Antibody substitutions against a Paenibacillus LSM domain-containing protein

This site on an LSM domain-containing protein from Paenibacillus poses a problem of mixed chemistry. Its strands display acidic side chains and an arginine among leucines and a tyrosine, while a nearby loop is rich in proline and isoleucine. An antibody has to cover the nonpolar surface without stripping water from charged groups and leaving them unpaired.

Target sequence: MNFRDMIRGFLGSEVEVLTGNDYLDGTLISIDETTLVLQIPPIIYGPPGDVAVIPLSSVELVRVLAA

Starting antibody Fv: VH: QVQLVQSGAEVKKPGASVKVSCKASGYNFDPGLIHWVRQAPGQGLEWMGWIHPVFRIANYAQKVQGRVTMTADTSTSTAYMDLRSLRSDDTAVYYCARRPLGGTVDVWGQGTTVTVSS VL: DIVMTQTPLSLSVTPGQPASISCKSSQSLLNDPGATLLYWYLQKPGQPPQLLILEVSNRYSGVPDRFSGSGSGTDFTLKISRVEAEDVGIYYCMQSIHNRLTFGQGTKVEIK

Here is the predicted structure of the unmutated complex.
Amino acid sequence: MNFRDMIRGFLGSEVEVLTGNDYLDGTLISIDETTLVLQIPPIIYGPPGDVAVIPLSSVELVRVLAA
Amino acid sequence: QVQLVQSGAEVKKPGASVKVSCKASGYNFDPGLIHWVRQAPGQGLEWMGWIHPVFRIANYAQKVQGRVTMTADTSTSTAYMDLRSLRSDDTAVYYCARRPLGGTVDVWGQGTTVTVSS
Amino acid sequence: DIVMTQTPLSLSVTPGQPASISCKSSQSLLNDPGATLLYWYLQKPGQPPQLLILEVSNRYSGVPDRFSGSGSGTDFTLKISRVEAEDVGIYYCMQSIHNRLTFGQGTKVEIK
Repeated sequence: MNFRDMIRGFLGSEVEVLTGNDYLDGTLISIDETTLVLQIPPIIYGPPGDVAVIPLSSVELVRVLAA
Repeated sequence: QVQLVQSGAEVKKPGASVKVSCKASGYNFDPGLIHWVRQAPGQGLEWMGWIHPVFRIANYAQKVQGRVTMTADTSTSTAYMDLRSLRSDDTAVYYCARRPLGGTVDVWGQGTTVTVSS
Repeated sequence: DIVMTQTPLSLSVTPGQPASISCKSSQSLLNDPGATLLYWYLQKPGQPPQLLILEVSNRYSGVPDRFSGSGSGTDFTLKISRVEAEDVGIYYCMQSIHNRLTFGQGTKVEIK
């Protein structure tokens, strides 16, 4: 089972994603052959945030958070 | 109430090391990041790096790379910043600040004064 | 590193008068999701910085509406519509692209 197939089991989960020099968190909403997509949490008192489209090649670590 | 409480003031000689602690309360510590920022007397704010408390993976500012180690202990909700080979220009107030899950850098510790003098 | 340049570095303001602080970044602060990662902090005398404005224009909880932020691209402004005594301190703009923070030099605001 490759990295992508393992992560696909957690669609809908809140995750933390570490890339080479950065950190993002959000809800895992999709994953395909080359990308991982997060729904970014809304800012305080603001509308829902945009989505982050992250190349799988740039992902070093994904932490799935317990509900 | 979300709070970051830092260790007390330190006076050090050049060449020594200092380790500053930052204890969190009132929020879920282990998701997200802790940043460290310093402020020399009469100067602006200078970012030093961040630590992810669970994985203990850190990202450091280039200016302090090689001299700084950031760690965390999730069981005590405490982050640490260890600065080595101190120089007089490391004299500053050192702040920790949280970047919580879903948030930004919002709550800062009270600051720890580190004085490096010969 | 992204350089943040504030002007002016010092303001002396009569109580009740407006204040305006400019912040320019050396490159765009628009990240990949489409947010502009520009923040404003106030450091009151003897205190740590406190968050005022998130993502250009959004006031943090408890921040009075006399504070407003604006701008886009590389040019940003913090305005205080009527300066009060409690607003005294040093104002910093900050960017957080890739969580590598850089700050402007600070703008000291004093009451005349």

All structures and binding effects here are computational predictions, and none has been measured. Residues are numbered sequentially along each chain, without an antibody numbering scheme.

In the starting model, the heavy chain lies over the strand residues, including target E16, L18, Y23, D25 and R63. The light chain meets target D22 and the region around target I40, I43 and A52. Each mutant is compared with the parent sequence, meaning the best design so far, which at first is the starting Fv.

Our model estimates that heavy-chain H52W+R99K greatly diminishes binding. In the parent sequence, heavy-chain H52 hydrogen-bonds to target E16, heavy-chain R99 forms a salt bridge with target D25, and both rest against target Y23. The mutant cannot be placed reliably, so its contacts are unknown. Tryptophan may be too bulky, and lysine keeps the charge but lacks arginine's flat guanidinium group. Either substitution could be responsible, and neither is kept.

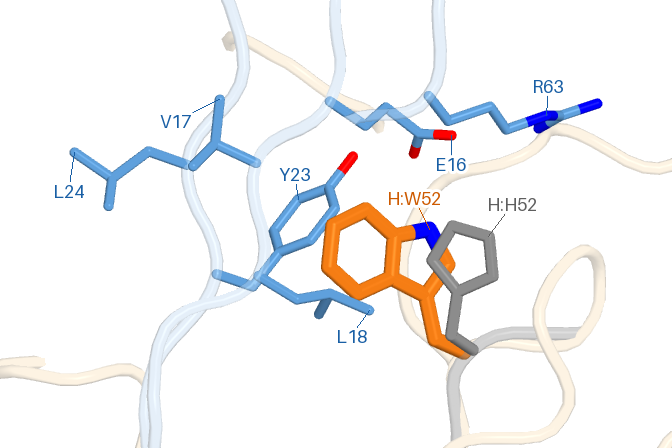
Heavy-chain H52W overlaid on the parent pose near target E16, L18 and Y23, with the old side chain gray, the new one orange and target residues blue. Dashes in these pictures mark polar contacts in a single prediction; the text goes by what most predictions agree on, which may be fewer bonds.

Consider heavy-chain R99I, which is predicted to worsen binding severely. This single substitution shows that the CDR-H3 arginine matters in its own right. No dependable pose emerges, but a short, branched hydrocarbon cannot replace the salt bridge to target D25, and it may also fail to reach target Y23.

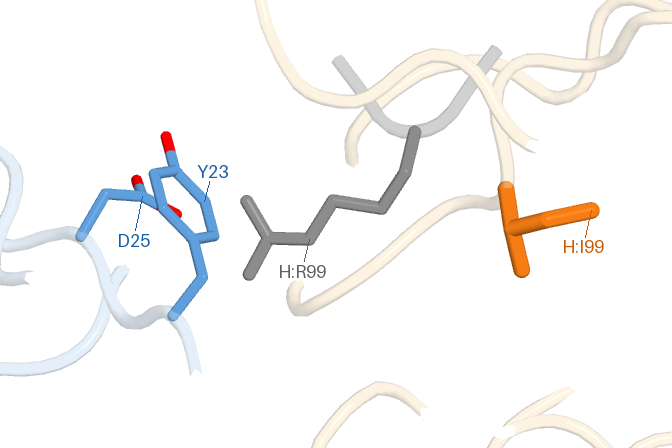
Heavy-chain R99I overlaid on the parent pose, with target Y23 and D25.

Given heavy-chain W50V, the mutant is expected to fall far short of the parent sequence in binding the target. The CDR-H2 tryptophan spreads across target L18, D22 and Y23. Although the mutant's placement is uncertain, valine is much smaller than tryptophan and probably leaves a gap, which suggests that being hydrophobic is not enough here.

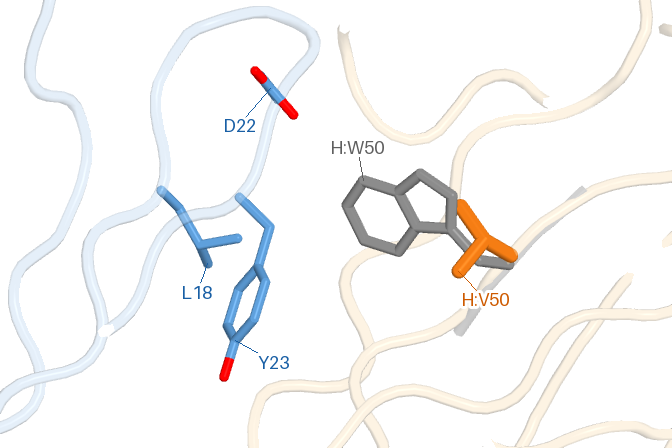
Heavy-chain W50V superimposed on the parent pose, with target L18, D22 and Y23.

For heavy-chain G32A, the prediction is an antibody that likely binds more loosely than the parent sequence. This CDR-H1 glycine hydrogen-bonds through its backbone to target E16 and Y23, and the model does not settle on an arrangement for alanine. Where the main chain comes so close to the target, even a methyl group may crowd the contact or alter the loop's shape.

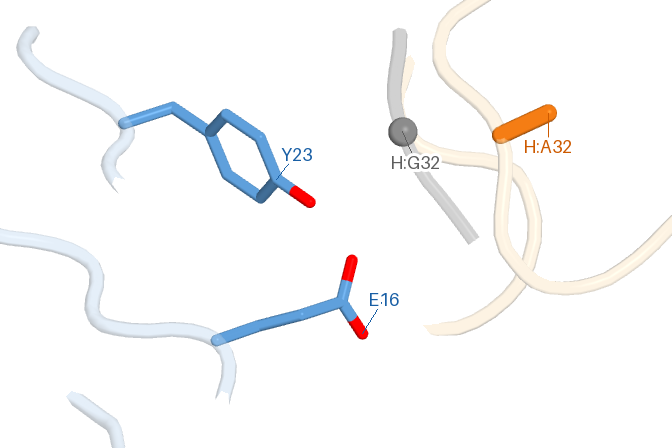
Heavy-chain G32A beside target E16 and Y23.

With heavy-chain R99M+G102N, the modelled complex seems much more loosely bound. Both original residues engage target D25, the arginine through its charge and the glycine through its backbone. The new contacts cannot be read with confidence. Methionine is long but neutral, so losing the salt bridge is again a plausible cause, though the asparagine's share cannot be separated out.

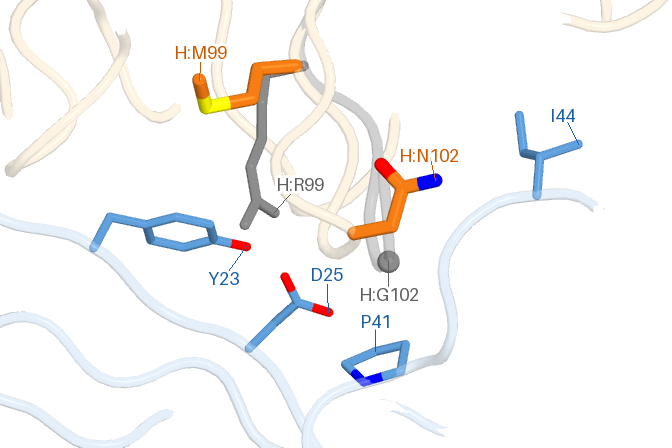
Heavy-chain R99M+G102N overlaid on the parent pose, with target Y23, D25, P41 and I44.

The model estimates that heavy-chain D30S+G32P diminishes binding. Serine cannot reproduce the salt bridge from heavy-chain D30 to target R63. Proline restricts the backbone and lacks an amide hydrogen, a likely drawback where glycine used its backbone for hydrogen bonding. Without a trustworthy structure for the mutant, both explanations remain open.

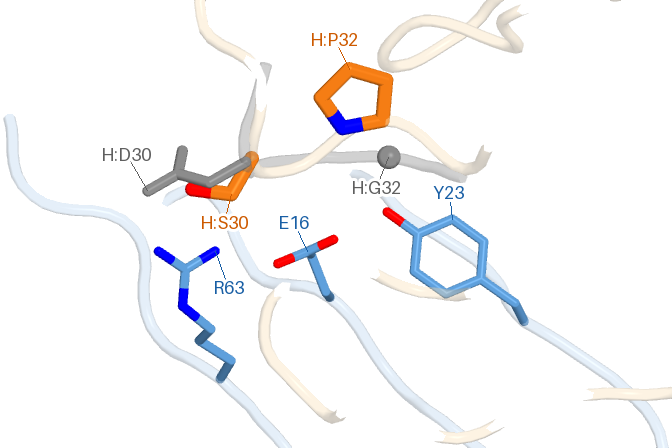
Heavy-chain D30S+G32P with target E16, Y23 and R63.

Take heavy-chain L33Q + light-chain N99W, a pair predicted to weaken binding sharply. The leucine lies against target Y23, while the asparagine hydrogen-bonds to that tyrosine's backbone and to target D22. The mutant has no well-defined binding mode. It puts a polar group at a nonpolar contact and a large ring at a compact polar one, and either mismatch might explain the loss.

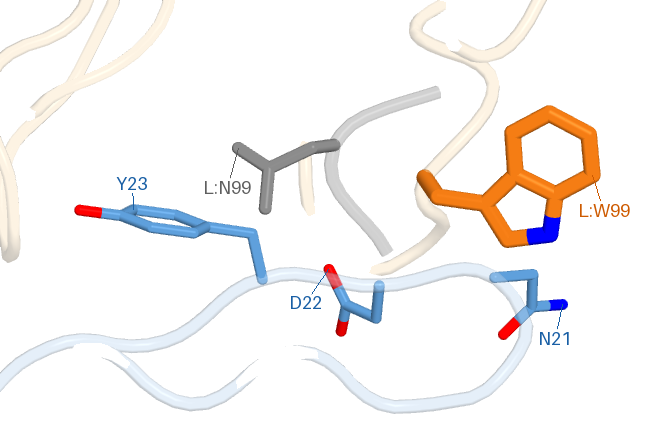
Light-chain N99W superimposed on the parent pose, with target N21, D22 and Y23.

Given heavy-chain F55Y, the mutant is expected to bind about as well as the parent sequence. Phenylalanine touches target L18, L61 and R63. Tyrosine keeps the latter two contacts and loses the first, while light-chain P33 picks up target V51. The site appears to tolerate the added hydroxyl without profiting from it, so the starting Fv remains the parent sequence.

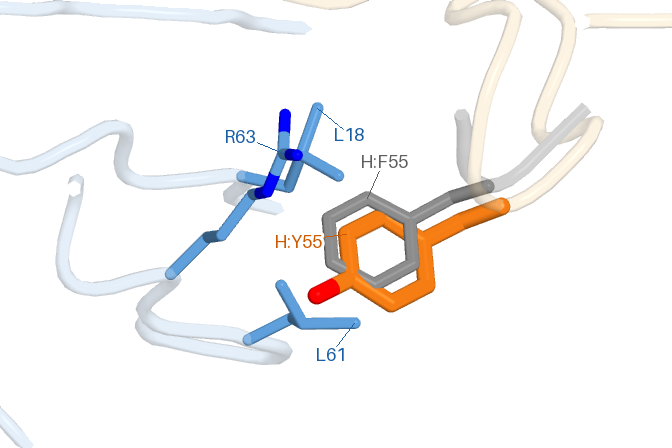
Heavy-chain F55Y with target L18, L61 and R63.

For light-chain P33Y, the computed outcome is an antibody likely to bind more tightly than the parent sequence. The CDR-L1 proline contacts target I40, D50 and A52. Tyrosine retains target I40 and A52 but exchanges the aspartate for target L24. Its larger ring plausibly covers this hydrophobic patch better, although removing proline could also relax the loop. The substitution is carried forward.

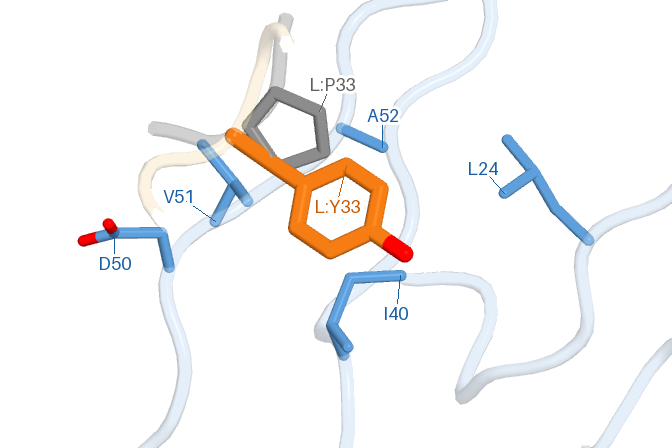
Light-chain P33Y with target L24, I40, D50 and A52.

With light-chain A35R, the predicted complex seems more tightly bound. Alanine makes no consistent contact with the target, whereas arginine hydrogen-bonds to the backbone of target P41 and lies along target I43. Even a nonpolar loop offers backbone carbonyls, and a long side chain ending in hydrogen-bond donors seems well suited to reach one. The parent sequence now carries light-chain P33Y+A35R.

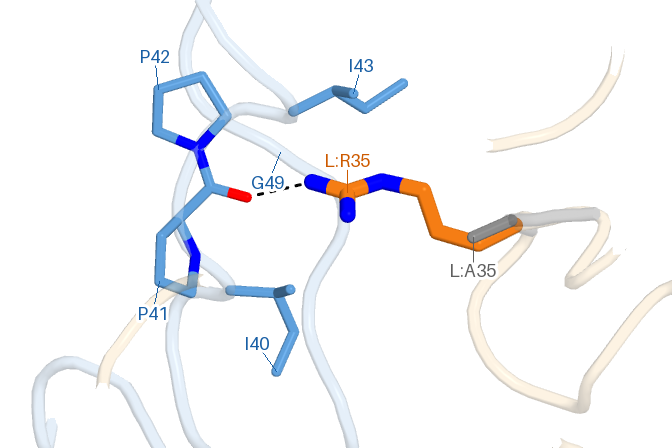
Light-chain A35R with target I40, P41, P42 and I43.

Our model estimates that heavy-chain D30P+I57R boosts binding. Proline gives up the salt bridge to target R63 and finds no regular partner. Where isoleucine only grazed target L18 and L61, arginine rests on target L18 and forms a salt bridge with target E60. Nearby, heavy-chain W50 gains contact with target Y23 relative to the parent sequence, and heavy-chain F55 with target E16 and V62. The benefit could come from the arginine, from a stiffer CDR-H1 or from this wider repacking. Both substitutions join the parent sequence.

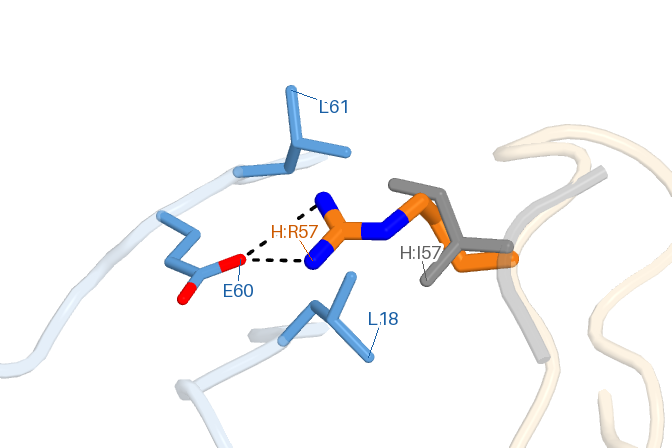
Heavy-chain I57R with target L18, E60 and L61.

Consider heavy-chain G32Y + light-chain N99H, which is predicted to make binding far worse. In the parent sequence, the glycine's backbone bonds to target E16, and the asparagine bonds to target D22 and the backbone of target Y23. The mutant's geometry is unresolved. Tyrosine may not fit where even alanine is unfavorable, and histidine may misalign the asparagine's hydrogen bonds. Neither is retained.

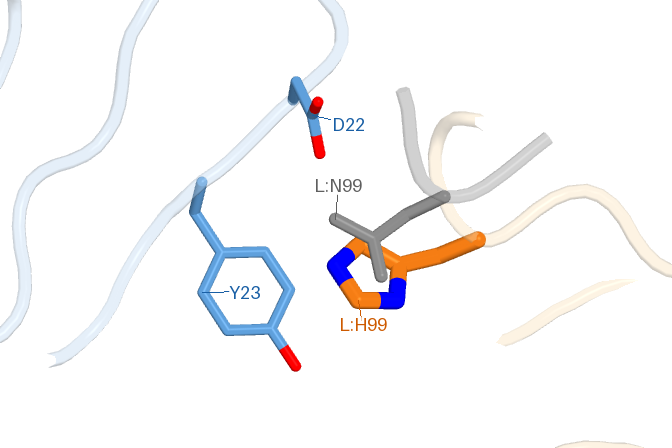
Light-chain N99H beside target D22 and Y23.

Given light-chain R35T, binding is expected to fall short of that of the parent sequence. Threonine loses arginine's contacts with target P41 and I43 and merely brushes target D50. Light-chain Y33 also loses target I40, and light-chain L54 loses target I44. Threonine can donate a hydrogen bond, so the likely problem is reach, as with the original alanine. Arginine stays.

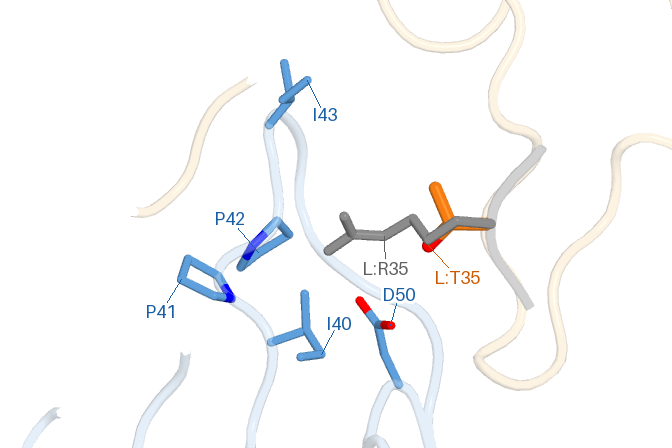
Light-chain R35T with target I40, P41, I43 and D50.

For heavy-chain G32K, the prediction is much looser binding than with the parent sequence. Lysine lies against target Y23, but the backbone hydrogen bond to target E16 disappears. A new contact can evidently cost more than it brings. Together with the mutants carrying alanine, proline or tyrosine here, this suggests that the position needs glycine's small size or backbone freedom.

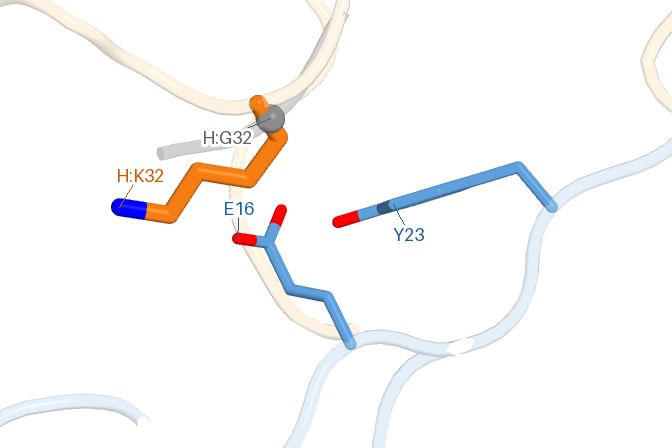
Heavy-chain G32K beside target E16 and Y23.

With heavy-chain R57K, the modelled complex seems about as tightly bound as before. Lysine preserves the contact with target L18 but shows no salt bridge to target E60. That bridge therefore looks dispensable, which cautions against crediting it for the earlier gain. Packing or a general positive charge may be sufficient. The parent sequence keeps arginine.

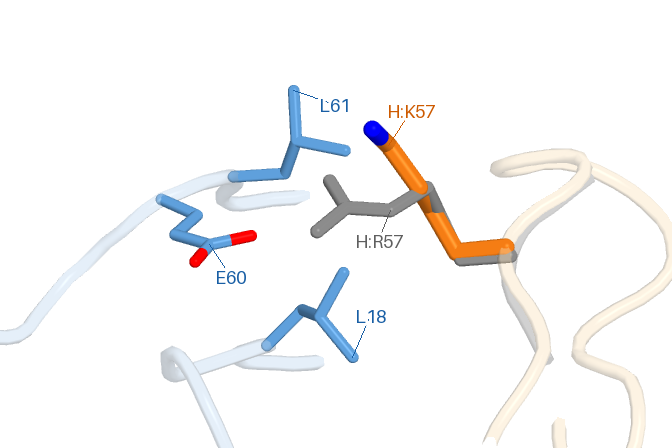
Heavy-chain R57K with target L18, E60 and L61.

The model estimates that light-chain H98R leaves binding essentially unchanged. Histidine both touches and hydrogen-bonds to target D22. Arginine only touches it, and heavy-chain W50 loses its contact with target Y23. The contacts do not explain why these losses cost so little, but they show that an arginine beside an aspartate need not form a salt bridge. Histidine is retained.

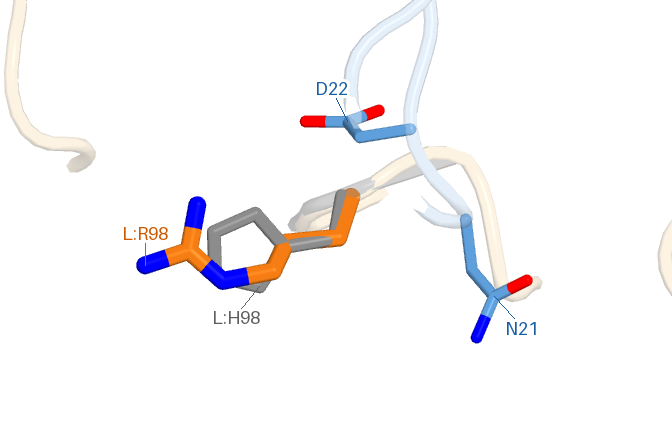
Light-chain H98R beside target N21 and D22.

Take light-chain Y60F, which is predicted to leave binding much as it is. The CDR-L2 tyrosine touches target I44, while phenylalanine has no persistent contact. That interaction presumably contributes little, and the parent sequence is unchanged.

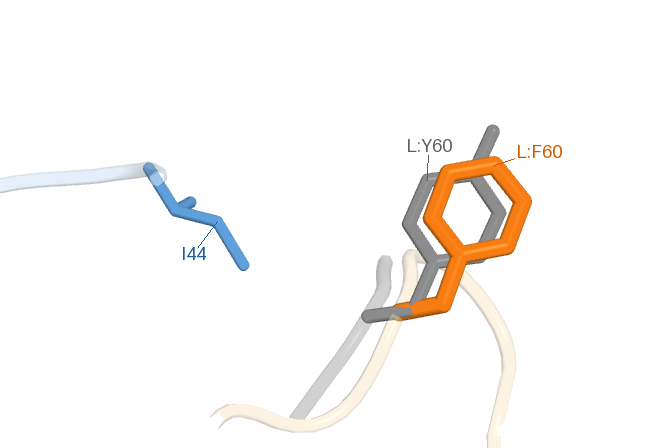
Light-chain Y60F with target I44.

Given light-chain L54A, the mutant is expected to roughly equal the parent sequence in binding. This framework leucine also rests on target I44, and alanine no longer reaches it consistently. Either contact with that isoleucine thus seems expendable alone, though losing both is untested. Leucine is kept.

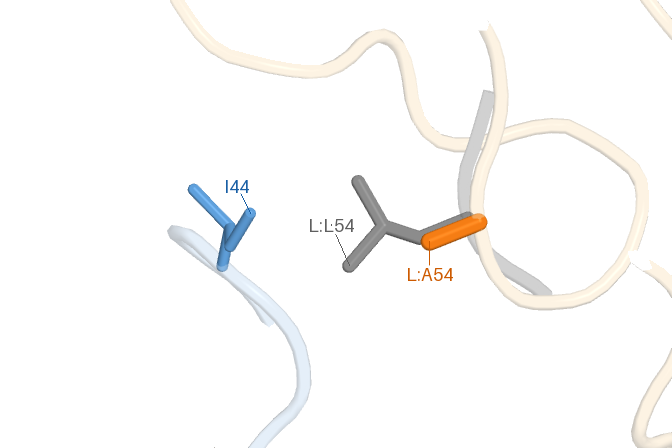
Light-chain L54A with target I44.

The best design in this ranked series combines heavy-chain D30P+I57R with light-chain P33Y+A35R. Its interface is modelled with confidence, and it is predicted to bind far better than the starting Fv.

Final sequence: VH: QVQLVQSGAEVKKPGASVKVSCKASGYNFPPGLIHWVRQAPGQGLEWMGWIHPVFRRANYAQKVQGRVTMTADTSTSTAYMDLRSLRSDDTAVYYCARRPLGGTVDVWGQGTTVTVSS VL: DIVMTQTPLSLSVTPGQPASISCKSSQSLLNDYGRTLLYWYLQKPGQPPQLLILEVSNRYSGVPDRFSGSGSGTDFTLKISRVEAEDVGIYYCMQSIHNRLTFGQGTKVEIK

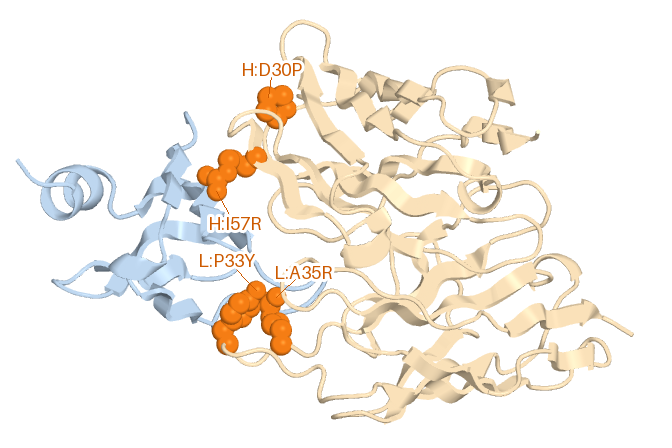
The whole final complex, with the target pale blue, the antibody pale orange and the side chains that differ from the start as orange spheres.

Against this target, the predictions favor an antibody that surrounds target Y23 and supplies partners for the acidic residues near it. That means a broad aromatic at heavy-chain W50, arginine at heavy-chain position 99 for target D25, and glycine at heavy-chain position 32 so that the backbone can approach target E16. Nonpolar heavy-chain L33 and the hydrogen-bonding heavy-chain H52, heavy-chain G102 and light-chain N99 also look worth preserving, although the evidence for each comes only from paired substitutions.

Around that core, the predictions favor tyrosine at light-chain position 33 for the patch of target L24, I40 and A52, and a long hydrogen-bond donor at light-chain position 35 for the backbone of target P41. Arginine or lysine suits heavy-chain position 57, at least alongside heavy-chain P30. There is some latitude at heavy-chain position 55 and light-chain positions 54, 60 and 98. The changes to avoid, on these predictions, are adding a side chain at heavy-chain G32, shrinking heavy-chain W50 or light-chain R35, and removing the charge from heavy-chain R99.